Designing a minibinder for a bacterial helix-turn-helix transcriptional regulator

Target sequence: MDFPRAVKDVREKLGLSQEDLARAINVSFATINRWENGKTKPNKMALGVFNDFCRKNRLNPYKEEGPCDATR

Starting binder sequence: SKEIEEQFLRHLRDATEEFLRLLKLYGEEYKKSGDEKEYIRQVAENNKDFALDLKIIVEDKKRKLAEAAAANQ

Computed backbone of the complex, before any changes:
Amino acid sequence: MDFPRAVKDVREKLGLSQEDLARAINVSFATINRWENGKTKPNKMALGVFNDFCRKNRLNPYKEEGPCDATR
Amino acid sequence: SKEIEEQFLRHLRDATEEFLRLLKLYGEEYKKSGDEKEYIRQVAENNKDFALDLKIIVEDKKRKLAEAAAANQ
Repeated sequence: MDFPRAVKDVREKLGLSQEDLARAINVSFATINRWENGKTKPNKMALGVFNDFCRKNRLNPYKEEGPCDATR
Repeated sequence: SKEIEEQFLRHLRDATEEFLRLLKLYGEEYKKSGDEKEYIRQVAENNKDFALDLKIIVEDKKRKLAEAAAANQ
């Protein structure tokens, strides 16, 4: 899953608007919009901030979450 | 409305501050490395991103004003 799709997927899973996510990560609203629309390649800062946010929320947007595969 | 104008100004300020912060960071990296080619590339990328950010912010304001106008019928 590429970065734009990962950002959108995480935001939607958490029920956040783009403005909400921007506030949670401490980036501008425009930056979240740009990330999700794939207008530019993410720099190291973008990847670091987003990956830290995902780690803090126990998410791995680049792979399917394991909890959903639990069987009895 | 006044809330939409205040939000627009906040988004503009945040994008501008982010742009300036990165520009300062790249300048400091250049002072340490002496790598002019990388510095020029980073500045150009930052300029491109900021231009897109301004467009995004303006379009967001337009959309919210249109939504507010429709709600006031």

The site centers on the target helix carrying Phe29, Ala30, Thr31, Asn33 and Arg34, with its flanking loops. Two binder helices face it. Glu18 on helix 1 and Asp49 and Asp53 on helix 2 form salt bridges with target Arg34, while binder Leu52, Ile56 and Ile57 pack alongside.

All structures and outcomes here come from computer prediction, with nothing measured in a laboratory. Each mutant carries swaps in the binder and is compared with the reference, the best design so far.

1. Problem: What follows from swapping glutamate 18 to glutamine and aspartate 60 to glutamate? Solution: The mutant ranks about the same, so the reference stays. Gln18 loses the salt bridge but keeps hydrogen bonds to target Thr31 and the Ser28 backbone, which may matter more than charge. Glu60 still rests against target Phe29.

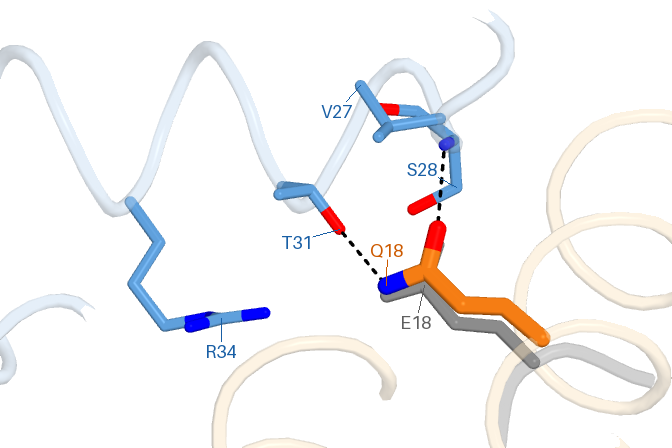
Glutamate 18 to glutamine near target Ser28, Thr31 and Arg34, with the old side chain gray, the new orange and target residues blue. Each close-up shows one of several predicted models, with close polar atoms joined by dashes; a bond that most other predictions lack is treated as absent in the text.

2. Problem: What about glutamate 18 to arginine with aspartate 60 to glycine? Solution: This ranks far worse, with no reliable placement on the target. Arg18 probably repels target Arg34, though glycine could also weaken helix 2.

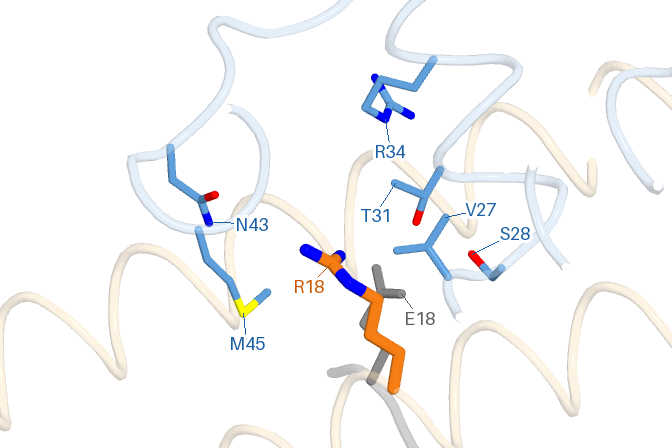
Glutamate 18 to arginine near target Ser28, Thr31 and Arg34.

3. Problem: How do glutamine 7 to asparagine, aspartate 53 to glutamine and aspartate 60 to arginine fare? Solution: They rank far worse, and the binding arrangement becomes uncertain. Neutralizing Asp53, a partner of target Arg34, is a plausible cause, but the other swaps may disturb contacts with target Glu19 and Phe29.

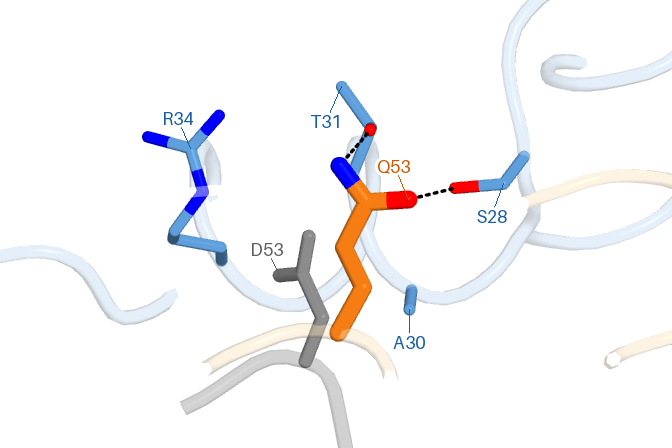
Aspartate 53 to glutamine near target Ala30 and Arg34.

4. Problem: What happens on changing both aspartate 49 and aspartate 53 to glutamate? Solution: The pair ranks far worse and yields no trustworthy complex. Both charges survive, so the longer side chains may fit poorly around target Arg34.

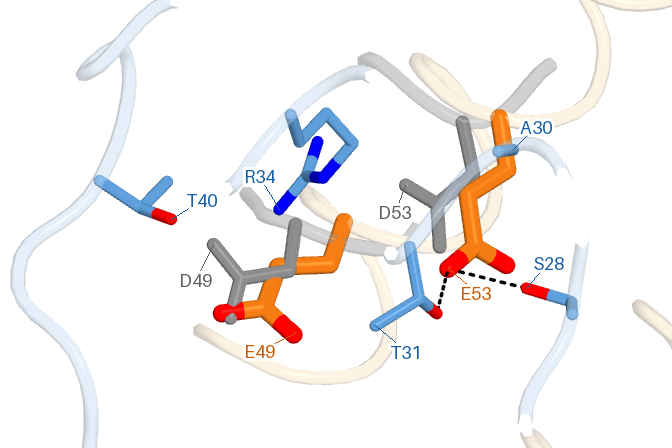
Aspartates 49 and 53 to glutamate near target Ala30, Arg34 and Thr40.

5. Problem: Where do tyrosine 26 to leucine, isoleucine 56 to aspartate and aspartate 60 to lysine leave the design? Solution: It ranks worse. Position 56 trades packing against target Ala30, Asn33 and Arg34 for a salt bridge to target Lys39, apparently a poor exchange. Lys60 still meets target Phe29, and position 26 loses only a marginal contact with target Asn43.

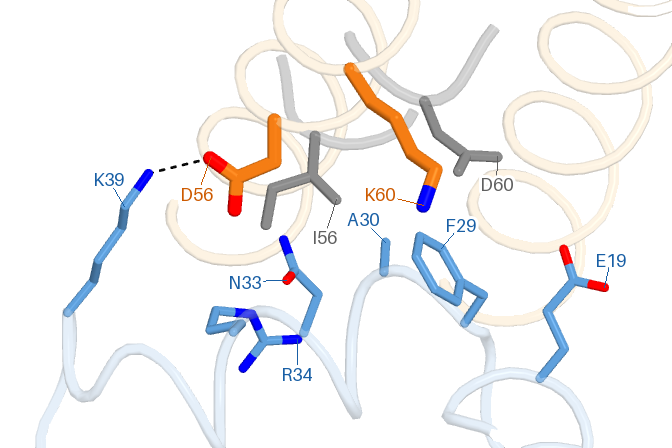
Isoleucine 56 to aspartate and aspartate 60 to lysine near target Phe29, Ala30 and Lys39.

6. Problem: What comes of glutamine 7 to phenylalanine, aspartate 49 to leucine and isoleucine 56 to glutamate? Solution: The combination ranks worse. Leu49 touches target Arg34 and Thr40 but cannot form a salt bridge, and binder Glu18 loses its bridge too. Glu56 pairs with target Lys39, which seems not to repay the lost bridges and helix 2 packing.

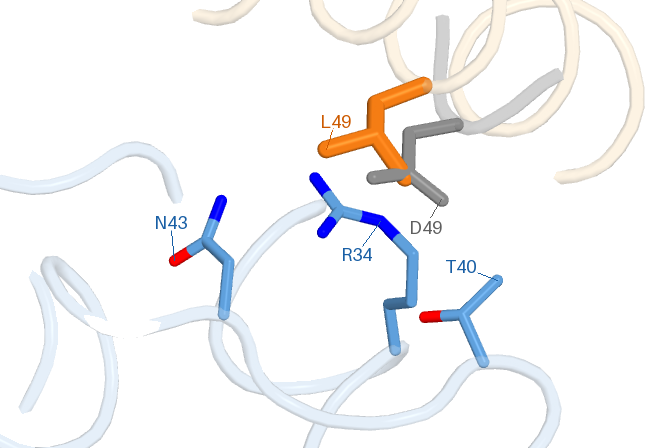
Aspartate 49 to leucine near target Arg34 and Thr40.

7. Problem: How does lysine 48 to glutamine with isoleucine 56 to tyrosine compare? Solution: The ranking is essentially unchanged, and neither swap is kept. Tyr56 lies against target Phe29, Ala30 and Asn33, suggesting that a ring can stand in for isoleucine. Position 48 has no lasting contact before or after.

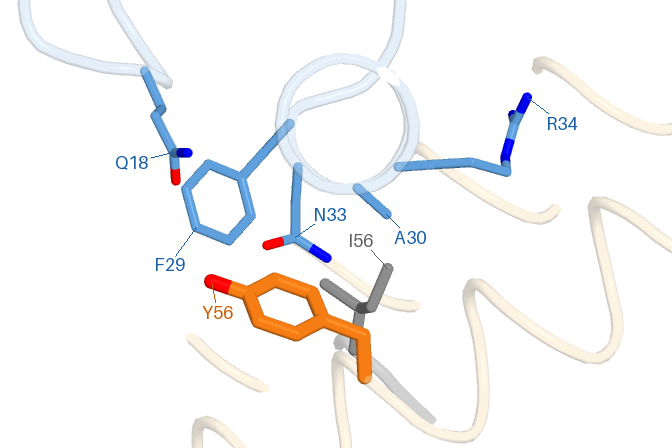
Isoleucine 56 to tyrosine near target Phe29, Ala30 and Asn33.

8. Problem: What if glutamate 18 goes to asparagine, aspartate 53 to glutamine and isoleucine 56 to tyrosine? Solution: The mutant ranks far worse and cannot be placed dependably. Since mutant 7 tolerates Tyr56, suspicion falls on removing two acidic partners of target Arg34.

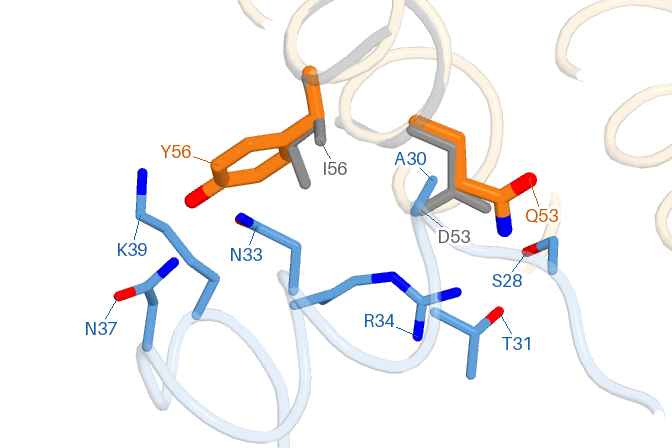
Isoleucine 56 to tyrosine and aspartate 53 to glutamine, overlaid on the reference pose near target Ala30, Asn33 and Arg34.

9. Problem: What follows from glutamate 6 to alanine and glutamate 45 to glutamine? Solution: This mutant ranks better and becomes the reference. Glu45, on helix 2, only grazes target Lys41, and neither new residue holds a steady contact. Binder Leu22 gains packing against target Met45, but the contacts do not clearly explain how these swaps help.

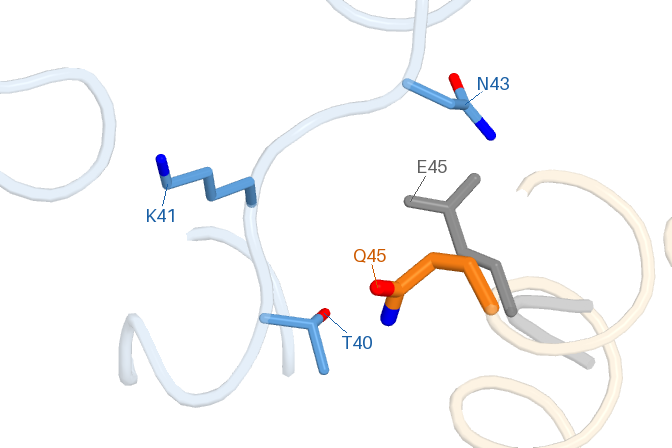
Glutamate 45 to glutamine near target Thr40, Lys41 and Asn43.

10. Problem: How do alanine 15 to glycine and leucine 52 to tyrosine fare? Solution: Together they rank worse. Gly15 still skims target Ser28 and Tyr52 still meets target Arg34, but binder Glu18 loses its salt bridge and Asp49 loses a hydrogen bond to target Thr40. A bulkier ring or a looser helix 1 might shift these acids.

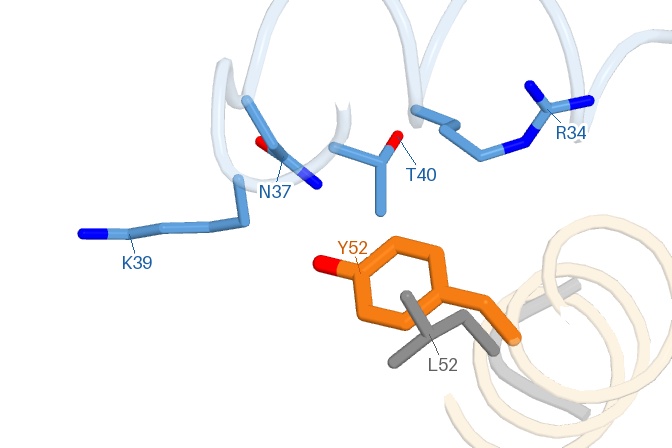
Leucine 52 to tyrosine near target Arg34, Lys39 and Thr40.

11. Problem: What about glutamate 18 to arginine, leucine 22 to isoleucine and leucine 52 to phenylalanine? Solution: The result ranks far worse, with no credible docking. Charge reversal beside target Arg34 is again a likely cause, although the replaced leucines also supply packing against target Met45 and Arg34.

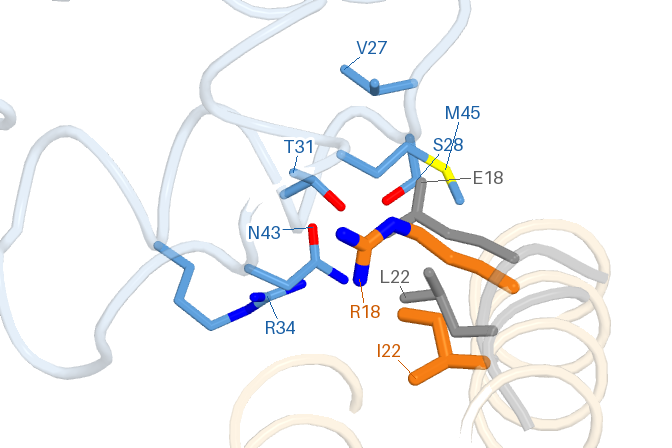
Glutamate 18 to arginine and leucine 22 to isoleucine near target Thr31, Arg34 and Met45.

12. Problem: What comes of lysine 32 to arginine, lysine 48 to glutamate and lysine 61 to arginine? Solution: The design ranks better, and all three swaps enter the reference. Unlike the lysine, Glu48 on helix 2 settles against target Thr40, and its charge may suit a loop bearing target Lys39 and Lys41. Neither arginine makes a stable target contact, but no swap is tested alone.

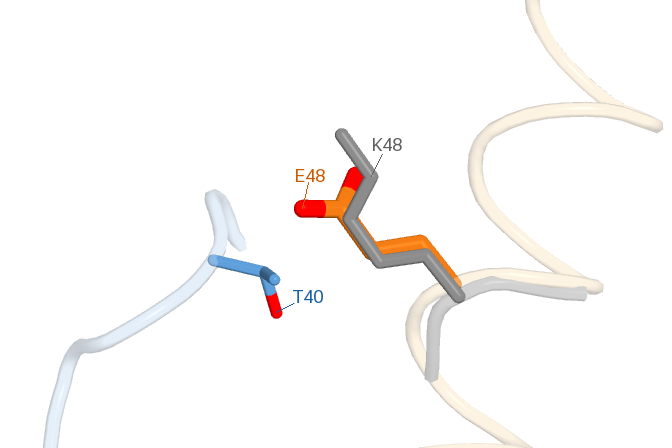
Lysine 48 to glutamate near target Thr40.

13. Problem: How does lysine 2 to arginine with arginine 21 to methionine compare? Solution: It ranks about level with the reference, which stands. Neither helix 1 position steadily engages the target before or after, which probably explains the tolerance.

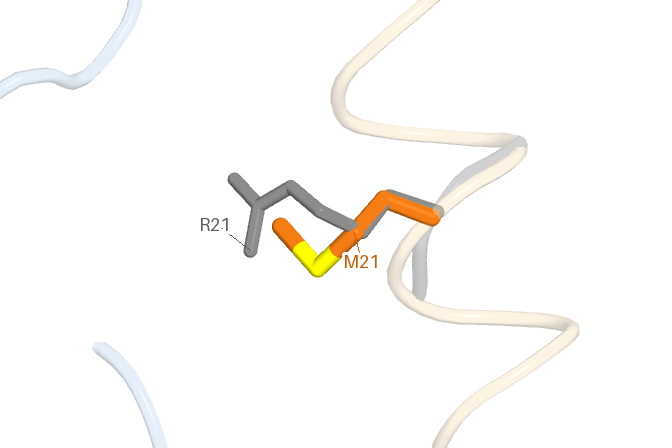
Arginine 21 to methionine, with no target residue close enough to draw.

14. Problem: What happens with glutamate 18 to arginine and aspartate 53 to glutamate? Solution: The mutant ranks far worse, and its position on the target is unresolved. Both original residues pair with target Arg34, so reversed charge, extra length or both could be responsible.

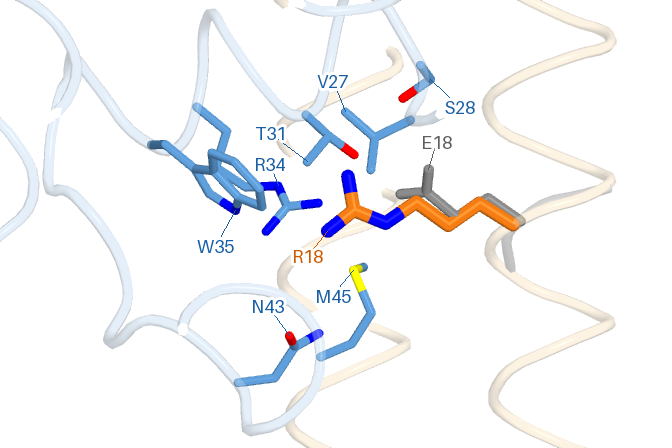
Glutamate 18 to arginine, overlaid on the reference pose near target Ser28, Thr31 and Arg34.

15. Problem: Where do arginine 10 to proline, glutamate 48 to methionine and aspartate 49 to asparagine leave the design? Solution: It ranks far worse. Asn49 keeps the hydrogen bond to target Thr40 but loses the salt bridge to target Arg34, and Met48 lets go of that threonine. Proline removes a like-charge encounter with target Arg23 yet may distort helix 1, where binder His11 loses a hydrogen bond to target Glu19.

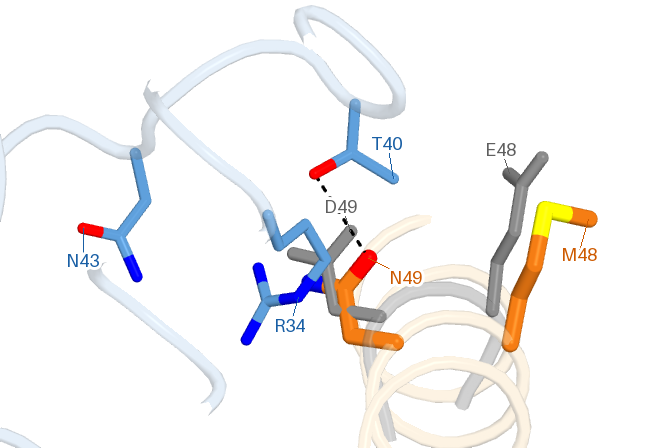
Aspartate 49 to asparagine and glutamate 48 to methionine near target Arg34 and Thr40.

16. Problem: What if aspartate 14 goes to asparagine, alanine 15 to proline and leucine 52 to glutamine? Solution: These swaps rank far worse, giving no reliable complex. Proline probably disrupts helix 1 where it passes target Ser28, and polar Gln52 may pack less well against target Arg34.

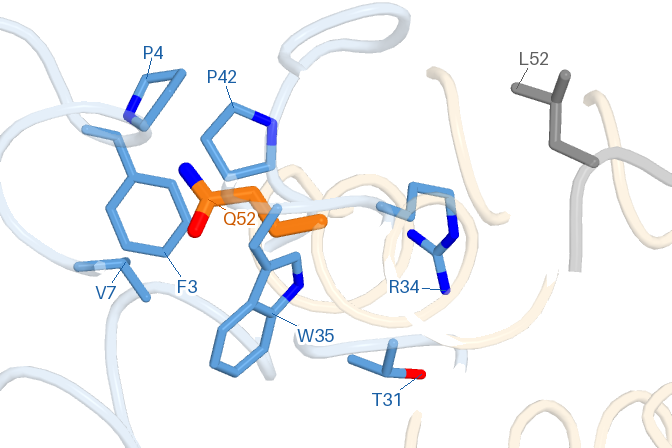
Leucine 52 to glutamine, overlaid on the reference pose near target Thr31, Arg34 and Trp35.

17. Problem: How do glutamate 18 to tyrosine and aspartate 60 to isoleucine fare? Solution: The pair ranks far worse. Tyr18 lies against target Val27, Thr31 and Met45 but makes neither the glutamate's hydrogen bonds nor its salt bridge, while Ile60 stays on target Phe29. Helix 2 also loses hydrogen bonds to target Thr40 and Lys41. Packing at position 18 seems a poor substitute for polar contacts.

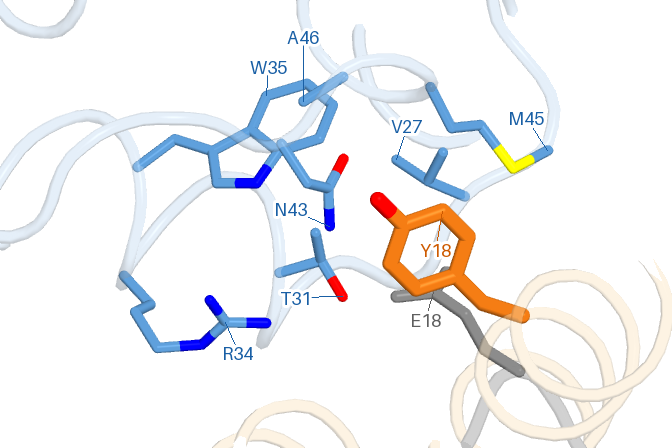
Glutamate 18 to tyrosine near target Val27, Thr31 and Met45.

The best design is mutant 12, which ranks far better than the start and has a confidently predicted interface. It carries Ala6 and Gln45 from mutant 9, plus Arg32, Glu48 and Arg61.

Final binder sequence: SKEIEAQFLRHLRDATEEFLRLLKLYGEEYKRSGDEKEYIRQVAQNNEDFALDLKIIVEDRKRKLAEAAAANQ

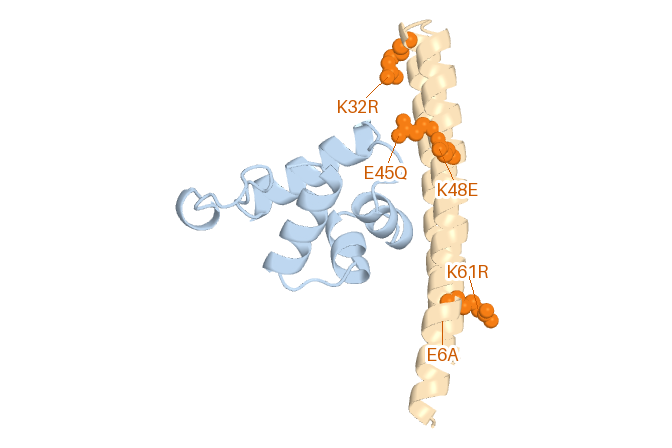
The final complex, with the target pale blue, the binder pale orange and side chains that differ from the start as orange spheres.

The predictions favor a binder that surrounds target Arg34 with acids: aspartates at 49 and 53, and glutamate at 18, which also hydrogen bonds to target Thr31 and the Ser28 backbone. Glutamine at 18 preserves those hydrogen bonds and appears tolerated. Around this center they favor nonpolar packing, with binder Leu52, Ile56 and Ile57 against the target helix and Leu22 against target Met45; tyrosine also seems acceptable at 56. Binder Gln45 and Glu48, facing the target loop at Thr40 and Lys41, accompany the gains, though always with other swaps.

The features to avoid, inferred from combined swaps, are arginine or tyrosine at binder position 18, longer or neutral residues at 49 and 53, acids at 56, and proline within helix 1.